# Antibody Fv designs against an Aminiphilus (2Fe-2S)-binding protein

Target, a (2Fe-2S)-binding protein from Aminiphilus, possibly one domain of it: MEHNRDDEGEEHMDWEKASQQTVVCAATGTTKRDVVRAIAQGAETVADVAAATGACGECCAENLQGILDVYLTALRVMRSGCG

Starting Fv, numbered sequentially along each chain: VH: QVQLQQSGPGLVKPSGTLSLTCAVSGASINTRWLWSWVRQSPGRGLEWIGGINWNGKKDYSPSLKSRVTMSVDQPKNQFSLHLTSVTAADTAVYYCARMAISSIYWGQGTLVTVSS VL: DIQLTQSPSSLSVSVGDRVTITCRASQAKLSLFAWYQQKPGKAPKLLLYAGDIETSGVPSRFSGSGSGTDFTLTISSLQPEDFATYYCQHLEDPMFFGGGTKVEIK

A model of the two together, with the target as the first chain:
Amino acid sequence: MEHNRDDEGEEHMDWEKASQQTVVCAATGTTKRDVVRAIAQGAETVADVAAATGACGECCAENLQGILDVYLTALRVMRSGCG
Amino acid sequence: QVQLQQSGPGLVKPSGTLSLTCAVSGASINTRWLWSWVRQSPGRGLEWIGGINWNGKKDYSPSLKSRVTMSVDQPKNQFSLHLTSVTAADTAVYYCARMAISSIYWGQGTLVTVSS
Amino acid sequence: DIQLTQSPSSLSVSVGDRVTITCRASQAKLSLFAWYQQKPGKAPKLLLYAGDIETSGVPSRFSGSGSGTDFTLTISSLQPEDFATYYCQHLEDPMFFGGGTKVEIK
Repeated sequence: MEHNRDDEGEEHMDWEKASQQTVVCAATGTTKRDVVRAIAQGAETVADVAAATGACGECCAENLQGILDVYLTALRVMRSGCG
Repeated sequence: QVQLQQSGPGLVKPSGTLSLTCAVSGASINTRWLWSWVRQSPGRGLEWIGGINWNGKKDYSPSLKSRVTMSVDQPKNQFSLHLTSVTAADTAVYYCARMAISSIYWGQGTLVTVSS
Repeated sequence: DIQLTQSPSSLSVSVGDRVTITCRASQAKLSLFAWYQQKPGKAPKLLLYAGDIETSGVPSRFSGSGSGTDFTLTISSLQPEDFATYYCQHLEDPMFFGGGTKVEIK
């Protein structure tokens, strides 16, 4: 699992660079790849991802939200454009 | 299910305008997808020509930008390609497509030949 | 603009071979690459999306990997139906396909 540090010295997962096989919800075995698939198919919230993947939305919310933040930003550039 | 049906002439004279239309059923063009034109000539690769998103923003390939326009006819749920000042180098199979991250739907393809 | 350089342009290989095709982006991007398979006379078929996620019906021998500027498509044990031309595309900037890799029988 790839690790980064933020300005406070805490570990911060770099979801952009993490392996697609990285387990992001240990309670369910959900991988980054599972979450990215859900996002590609329309998931926009932690609840959407949990419903689509079976991930634990409560206990894994931080990781799920981290991946959402990275991928939704990229998708908004493609979908909305300048306007 | 989503279907894309192409129409337009398959023969265009040099210096003329290539015009193709893609009729969409099973989805609204006003959704969040990228509606594109792609071409492929014999022995060459795929070339993305341009695309229109749901709010009408248009992006064109830099090499074709000066000669390409695209439009949407929302009442007819159709989008169109116009390529001006064509030469033999524009002879290709042209596809319309709905592109998304996890899916793509292609039109049936139209061979357009530029010949006198 | 994101330029995509695909290599090799062609491969001459045998059934059972491991095949690796590389797509290099001119700028680092997320793993939002698409891989297409195209057989003669047909429109390209989306094989993998988001770098390594298979579409429905894609055999497990197809895999994708990579991030930043370098992305790969691997066929672990080539089958007769896999002889085709393969293309990459980055969906954040759909202006460019890779130049294609023709996989031919040796």

All structures and binding outcomes reported here were computed, not measured.

## 1. VH N55Y

VH N55, in CDR-H2, had no steady target contact. In our computational screen, N55Y was predicted to leave binding about unchanged, and it was not kept. Tyrosine found no partner either, although the pose shifted and VH I101 lost its packing against target M78.

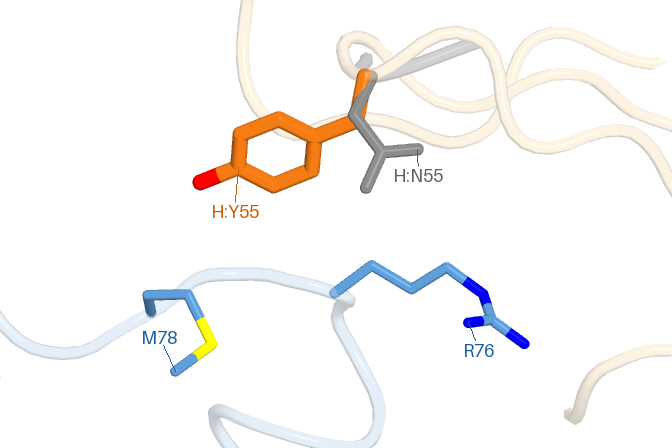
VH N55Y near target R76 and M78, with the old binder laid onto the new pose (old side chain gray, new orange, target blue). Only one of the repeated predictions is pictured each time, with dashes for its possible hydrogen bonds; the text counts only contacts that most of the models share.

## 2. VH I101M

VH I101, in CDR-H3, packed against target A40, L75 and M78. The swap was a predicted improvement and became the running best. Methionine kept A40 and L75 and traded M78 for Y71, its flexible, unbranched chain probably fitting this hydrophobic helical surface better. VH R32 also gained a salt bridge to target E44, and VH S102 a hydrogen bond to the target A40 backbone.

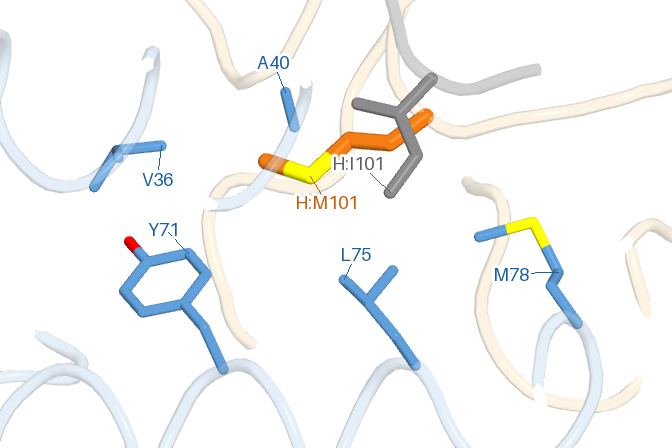
VH I101M with target V36, A40, Y71, L75 and M78.

## 3. VH M101L and VL I53W

VH M101 lay against target A40, Y71 and L75, and VL I53, in CDR-L2, against R33, V36 and R37. The variant showed greatly reduced predicted binding and was dropped. It could not be placed reliably. Leucine's branching or tryptophan's bulk may have disrupted the fit.

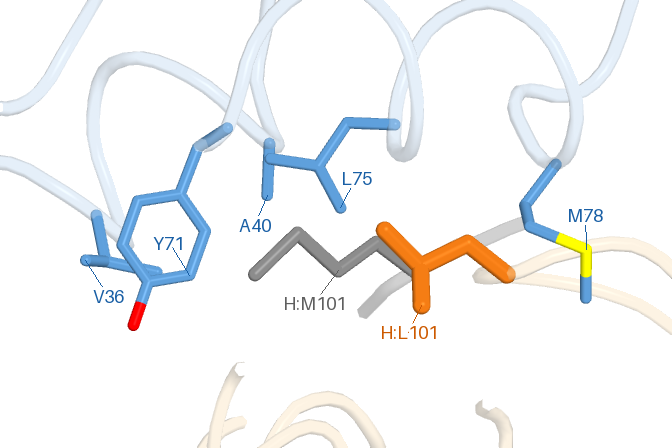
VH M101L with target V36, A40, Y71, L75 and M78.

## 4. VH L34N and VL L32Y

Both leucines lay in CDR1 loops, VH L34 touching target M78 and VL L32 touching Y71, A74 and L75. The pair lowered predicted affinity and was discarded. No dependable pose emerged, perhaps because polar asparagine and bulky tyrosine were poor substitutes for aliphatic packing.

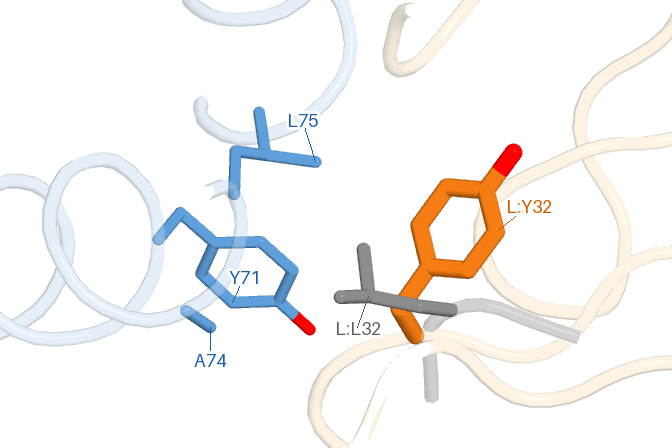
VL L32Y with target Y71, A74 and L75.

## 5. VH S102F

VH S102, in CDR-H3, hydrogen-bonded to the target A40 backbone. Modelled recognition was poorer in the variant, which was not kept. Phenylalanine packed against target V36, I39, A40 and Y71, but the pose moved. VH M101 traded target A40 for A74, and VL L30 lost V70 and Y71. The ring apparently gained its contacts at the expense of existing ones.

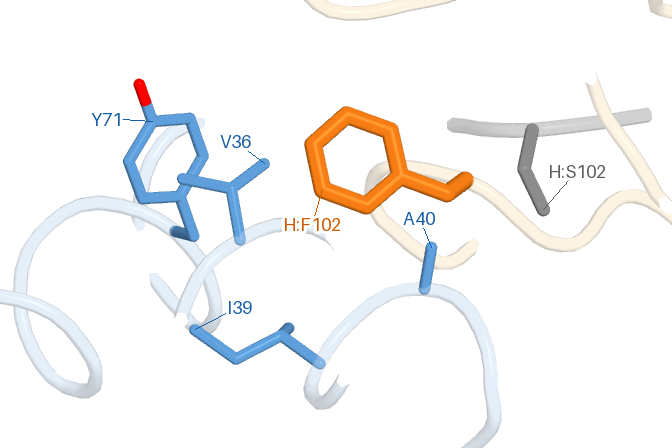
VH S102F with target V36, I39, A40 and Y71.

## 6. VH N53K

VH N53, in CDR-H2, only grazed target V77. Our model estimated that N53K changed binding little, and the running best stood. Lysine brushed target V77 and R79. VH N55 gained a hydrogen bond to the target G81 backbone while VH S102 lost its bond to A40, possibly an even trade.

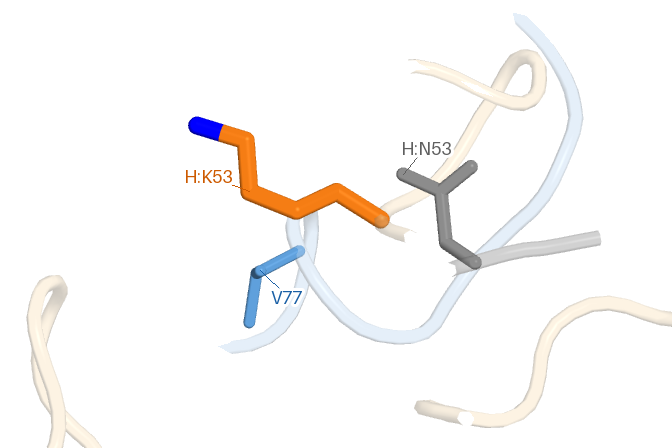
VH N53K with target V77.

## 7. VH N53F and VL L32M/D52F/E54P

VH N53 brushed target V77, and VL L32 contacted Y71, A74 and L75. In CDR-L2, VL D52 and E54 formed salt bridges with target R33, and D52 also hydrogen-bonded to Q20. The swaps were predicted to weaken binding severely and were dropped. The pose was uncertain. Removing both acids facing R33 was one plausible cause, though no swap was isolated.

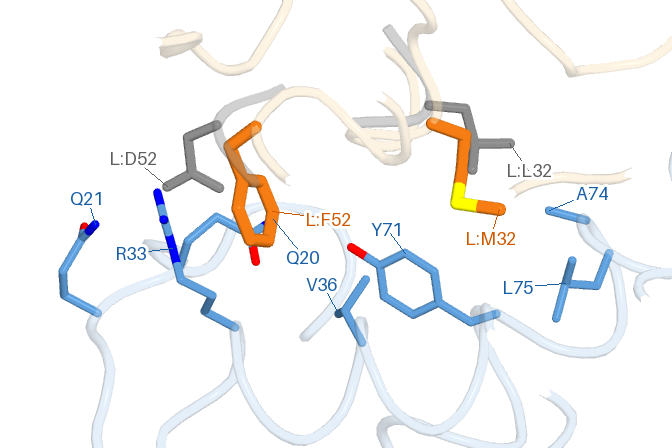
VL D52F and L32M with target Q20, Q21, R33, V36, Y71, A74 and L75.

## 8. VH R32F/L34Y and VL D52I/E54L

In CDR-H1, VH R32 paired with target E44 but sat near the like-charged R79, while VH L34 touched M78. VL D52 and E54 paired with target R33. This design was a large predicted regression and was discarded. The model could not settle on a pose, possibly because hydrophobic side chains had replaced the salt-bridging ones.

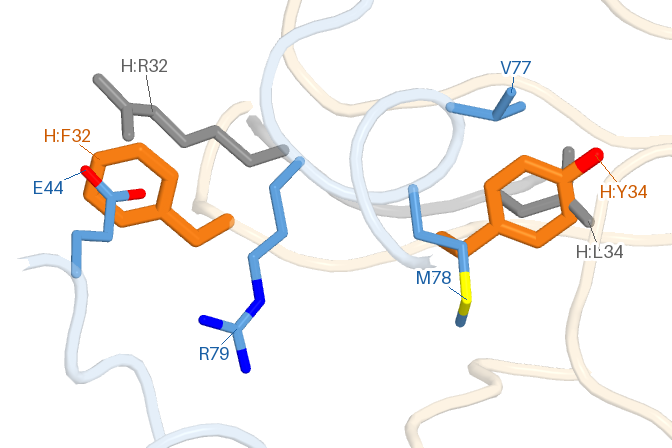
VH R32F/L34Y with target E44, V77, M78 and R79.

## 9. VH L34I/S102N and VL L30I

VH L34 touched target M78, VH S102 bonded to the A40 backbone, and VL L30, in CDR-L1, contacted E16, V70, Y71 and A74. The variant showed essentially unchanged predicted binding and was not adopted. In a shifted pose, VH I34 kept M78 and VH N102 rested against A40, while VL I30 only skimmed E16. As possible compensation, VL S31 packed against target Y71 and VH R32 moved away from R79.

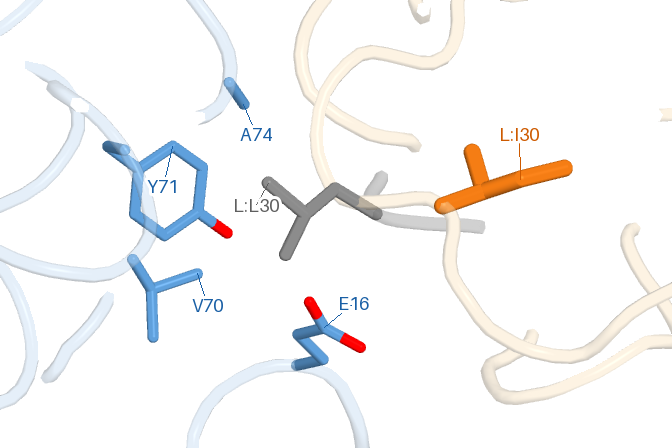
VL L30I with target E16, V70, Y71 and A74.

## 10. VH R32F/N55V and VL L91M

VH R32 lay by target E44 and R79, VH N55 grazed S80 and G81, and VL L91, in CDR-L3, packed against M78. The swaps compromised predicted affinity and were dropped. VH F32 only brushed R79, VH V55 had no steady partner, and VL M91 hardly reached M78. VH M101 also lost target Y71, so looser packing probably contributed.

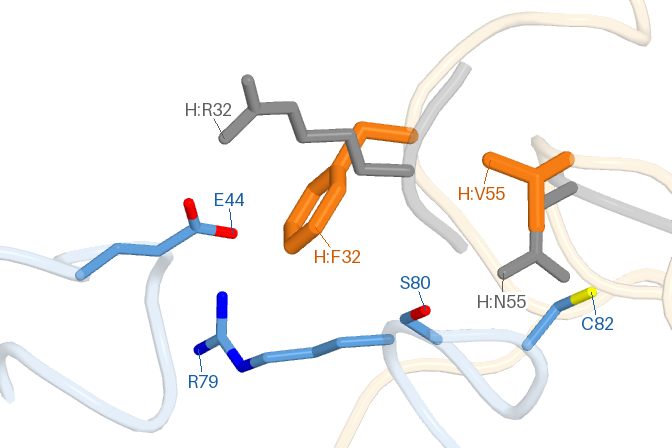
VH R32F/N55V with target E44, R79, S80 and C82, the old binder laid onto the new pose.

## 11. VH N53R and VL S31N/L32S

VH N53 lightly touched target V77, VL S31 grazed E16 and Y71, and VL L32 packed against Y71, A74 and L75. Modelled recognition was poorer, and the running best stood. No reliable pose was found. Small, polar serine may have left the hydrophobic patch under VL L32 uncovered.

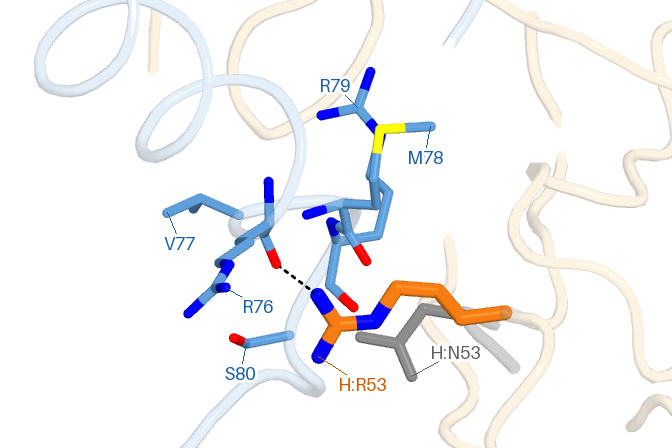
VH N53R with target R76, V77, M78, R79 and S80.

## 12. VH R32A/W54N/N55E/D59N

VH R32 paired with target E44 near R79. In CDR-H2, VH W54 lay against target R79 and S80, while VH N55 grazed S80 and G81 and VH D59 grazed V77. Our model estimated that the swaps boosted binding, and they became the running best.

VH N54 hydrogen-bonded to the target S80 backbone, VH E55 packed against S80, and VH A32 and N59 brushed M78 and V77, respectively. Smaller side chains and less positive charge near R79 may together have outweighed losing the E44 salt bridge and the bond from VH S102 to target A40.

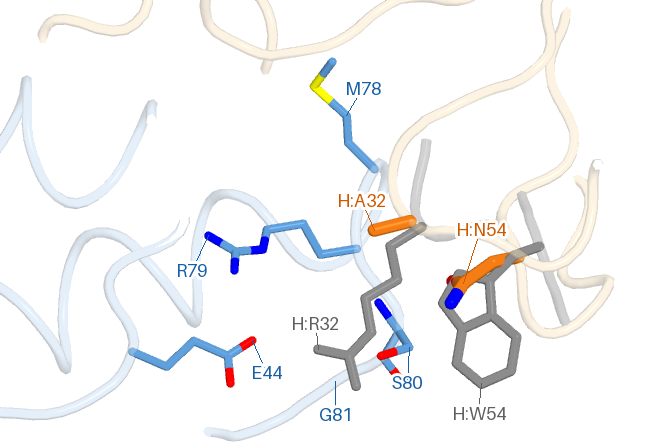
VH R32A/W54N with target E44, M78, R79, S80 and G81.

## 13. VH A100L

VH A100, in CDR-H3, lightly touched target M78. A100L was predicted to weaken binding and was not kept. Leucine added no real packing, while VH W33 lost its backbone hydrogen bond to target M78 and VH M101 lost Y71. The extra bulk probably displaced its neighbours.

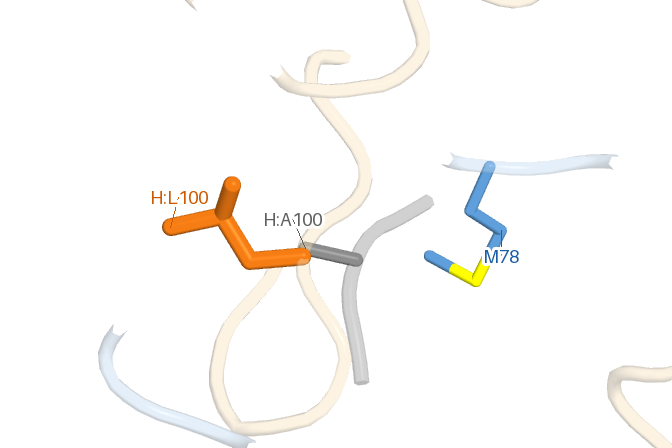
VH A100L with target M78.

## 14. VL D52A/D93A

VL D52 bonded to target Q20 and R33, and VL D93, in CDR-L3, lay against V77. The pair was a predicted improvement and became the running best. VL A52 still packed against Q20, and VL A93 skimmed V77, M78 and G81. VH A32 and N53 gained hydrogen bonds to target R79, and VH K57 to S80, although VH W33 lost its bond to M78 and VH E55 its packing on S80. Removing a charge beside hydrophobic V77 may have helped, and the VL D52 salt bridge appeared dispensable.

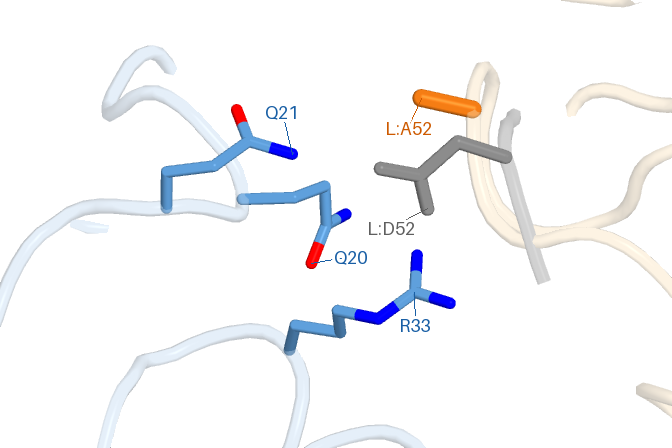
VL D52A with target Q20, Q21 and R33.

## 15. VH T31R/S102D and VL E92G

VH T31, in CDR-H1, had no steady partner, VH S102 now only grazed target A40 and Q41, and VL E92, in CDR-L3, lay against V77. The variant showed improved predicted binding and was carried forward.

VH D102 packed against A40 and hydrogen-bonded to Q41, while VH R31 stayed unengaged and VL G92 brushed M78. VH M101 gained target V36, VL A93 gained V77 and VL M95 gained M78, though VL L30 lost a hydrogen bond to E16. The Q41 bond and closer packing may both have contributed.

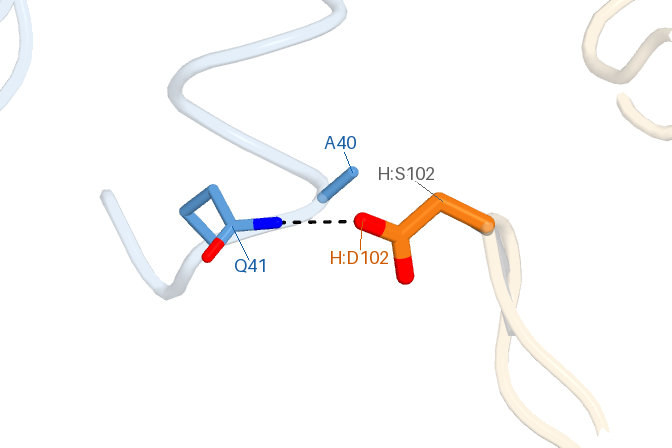
VH S102D with target A40 and Q41.

## 16. VL S31N/E54L/A93S/M95V

VL S31, A93 and M95 packed against target Y71, V77 and M78, respectively, and VL E54 formed salt bridges with R33 and R37. The swaps sharply lowered predicted affinity and were discarded. VL N31 touched target E16 and Y71, and VL S93 moved to G81, but VL L54 and V95 had no steady partners. VL L32 also lost M78, and VL A50 its hydrogen bond to Q20. Lost charge pairing and packing probably acted together.

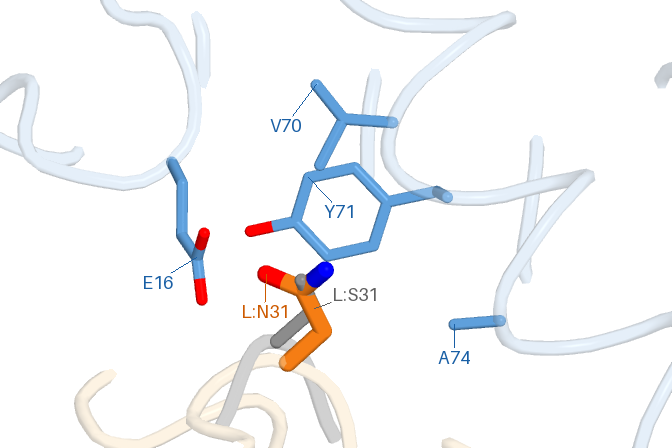
VL S31N with target E16, V70, Y71 and A74.

## 17. VL E54L

VL E54, the partner of target R33 and R37, was swapped alone. Modelled recognition was poorer, and the running best stood. Leucine packed against target Q20 and made backbone hydrogen bonds with Q20 and R33, which apparently could not replace the salt bridges. VL L32 also lost target L75 and M78, and VH M101 traded V36 for A74. The smaller decline suggested that other swaps had added to the loss in design 16.

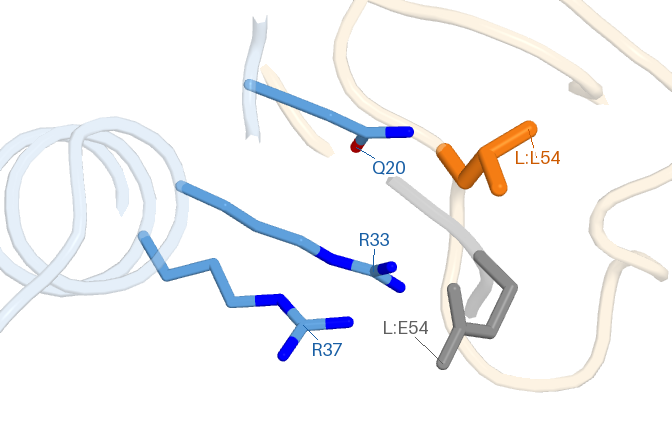
VL E54L with target Q20, R33 and R37.

## 18. VH W35L/D102N

VH W35, in CDR-H1, had no steady target contact, while VH D102 touched target A40 and bonded to Q41. Our model estimated that the pair greatly diminished binding, and it was dropped. VH N102 kept A40 but not the Q41 bond. VH M101, VL S31 and VL A93 lost target V36, Y71 and V77, respectively. VH L35 made no steady contact either, but tryptophan may have supported the loops from within. Asparagine at VH 102 had been tolerated in design 9, so neither swap could be blamed alone.

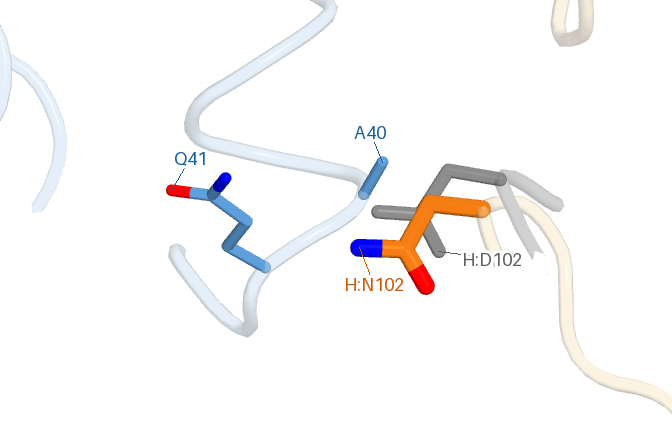
VH W35L/D102N with target A40 and Q41.

## What the predictions favored

Design 15 was the best overall, with a confidently modelled interface and far better predicted binding than the start. It carried VH T31R/R32A/W54N/N55E/D59N/I101M/S102D and VL D52A/E92G/D93A.

Final Fv: VH: QVQLQQSGPGLVKPSGTLSLTCAVSGASINRAWLWSWVRQSPGRGLEWIGGINNEGKKNYSPSLKSRVTMSVDQPKNQFSLHLTSVTAADTAVYYCARMAMDSIYWGQGTLVTVSS VL: DIQLTQSPSSLSVSVGDRVTITCRASQAKLSLFAWYQQKPGKAPKLLLYAGAIETSGVPSRFSGSGSGTDFTLTISSLQPEDFATYYCQHLGAPMFFGGGTKVEIK

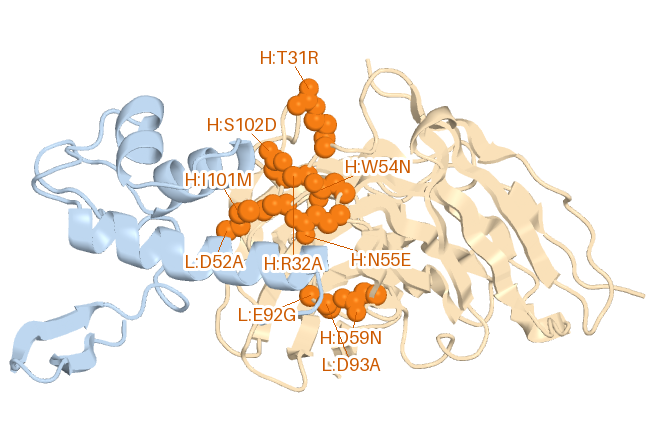
The final complex, with the target pale blue, the binder pale orange and side chains that differ from the start as orange spheres.

The predictions favored aliphatic cover for the target's hydrophobic helices. Methionine at VH 101, the only gain traced to a single swap, lay across target V36, A40, Y71 and L75. VL L32 covered Y71, A74, L75 and M78, VL I53 lay along R33, V36 and R37, and VL L91, A93 and M95 enclosed V77 and M78.

Around this core, the models favored glutamate at VL 54, facing target R33 and R37. With less certainty, because the swaps came in groups, they favored aspartate at VH 102 for Q41, compact polar residues at VH 53 and 54 near R79 and S80, and small uncharged residues at VH 32 and VL 52, 92 and 93.

They argued against bulky hydrophobic side chains at VH 100 and 102 and against removing the VL 54 charge. Designs that replaced VL L32, VL I53 or VH W35 also fared worse in prediction, though always alongside other swaps.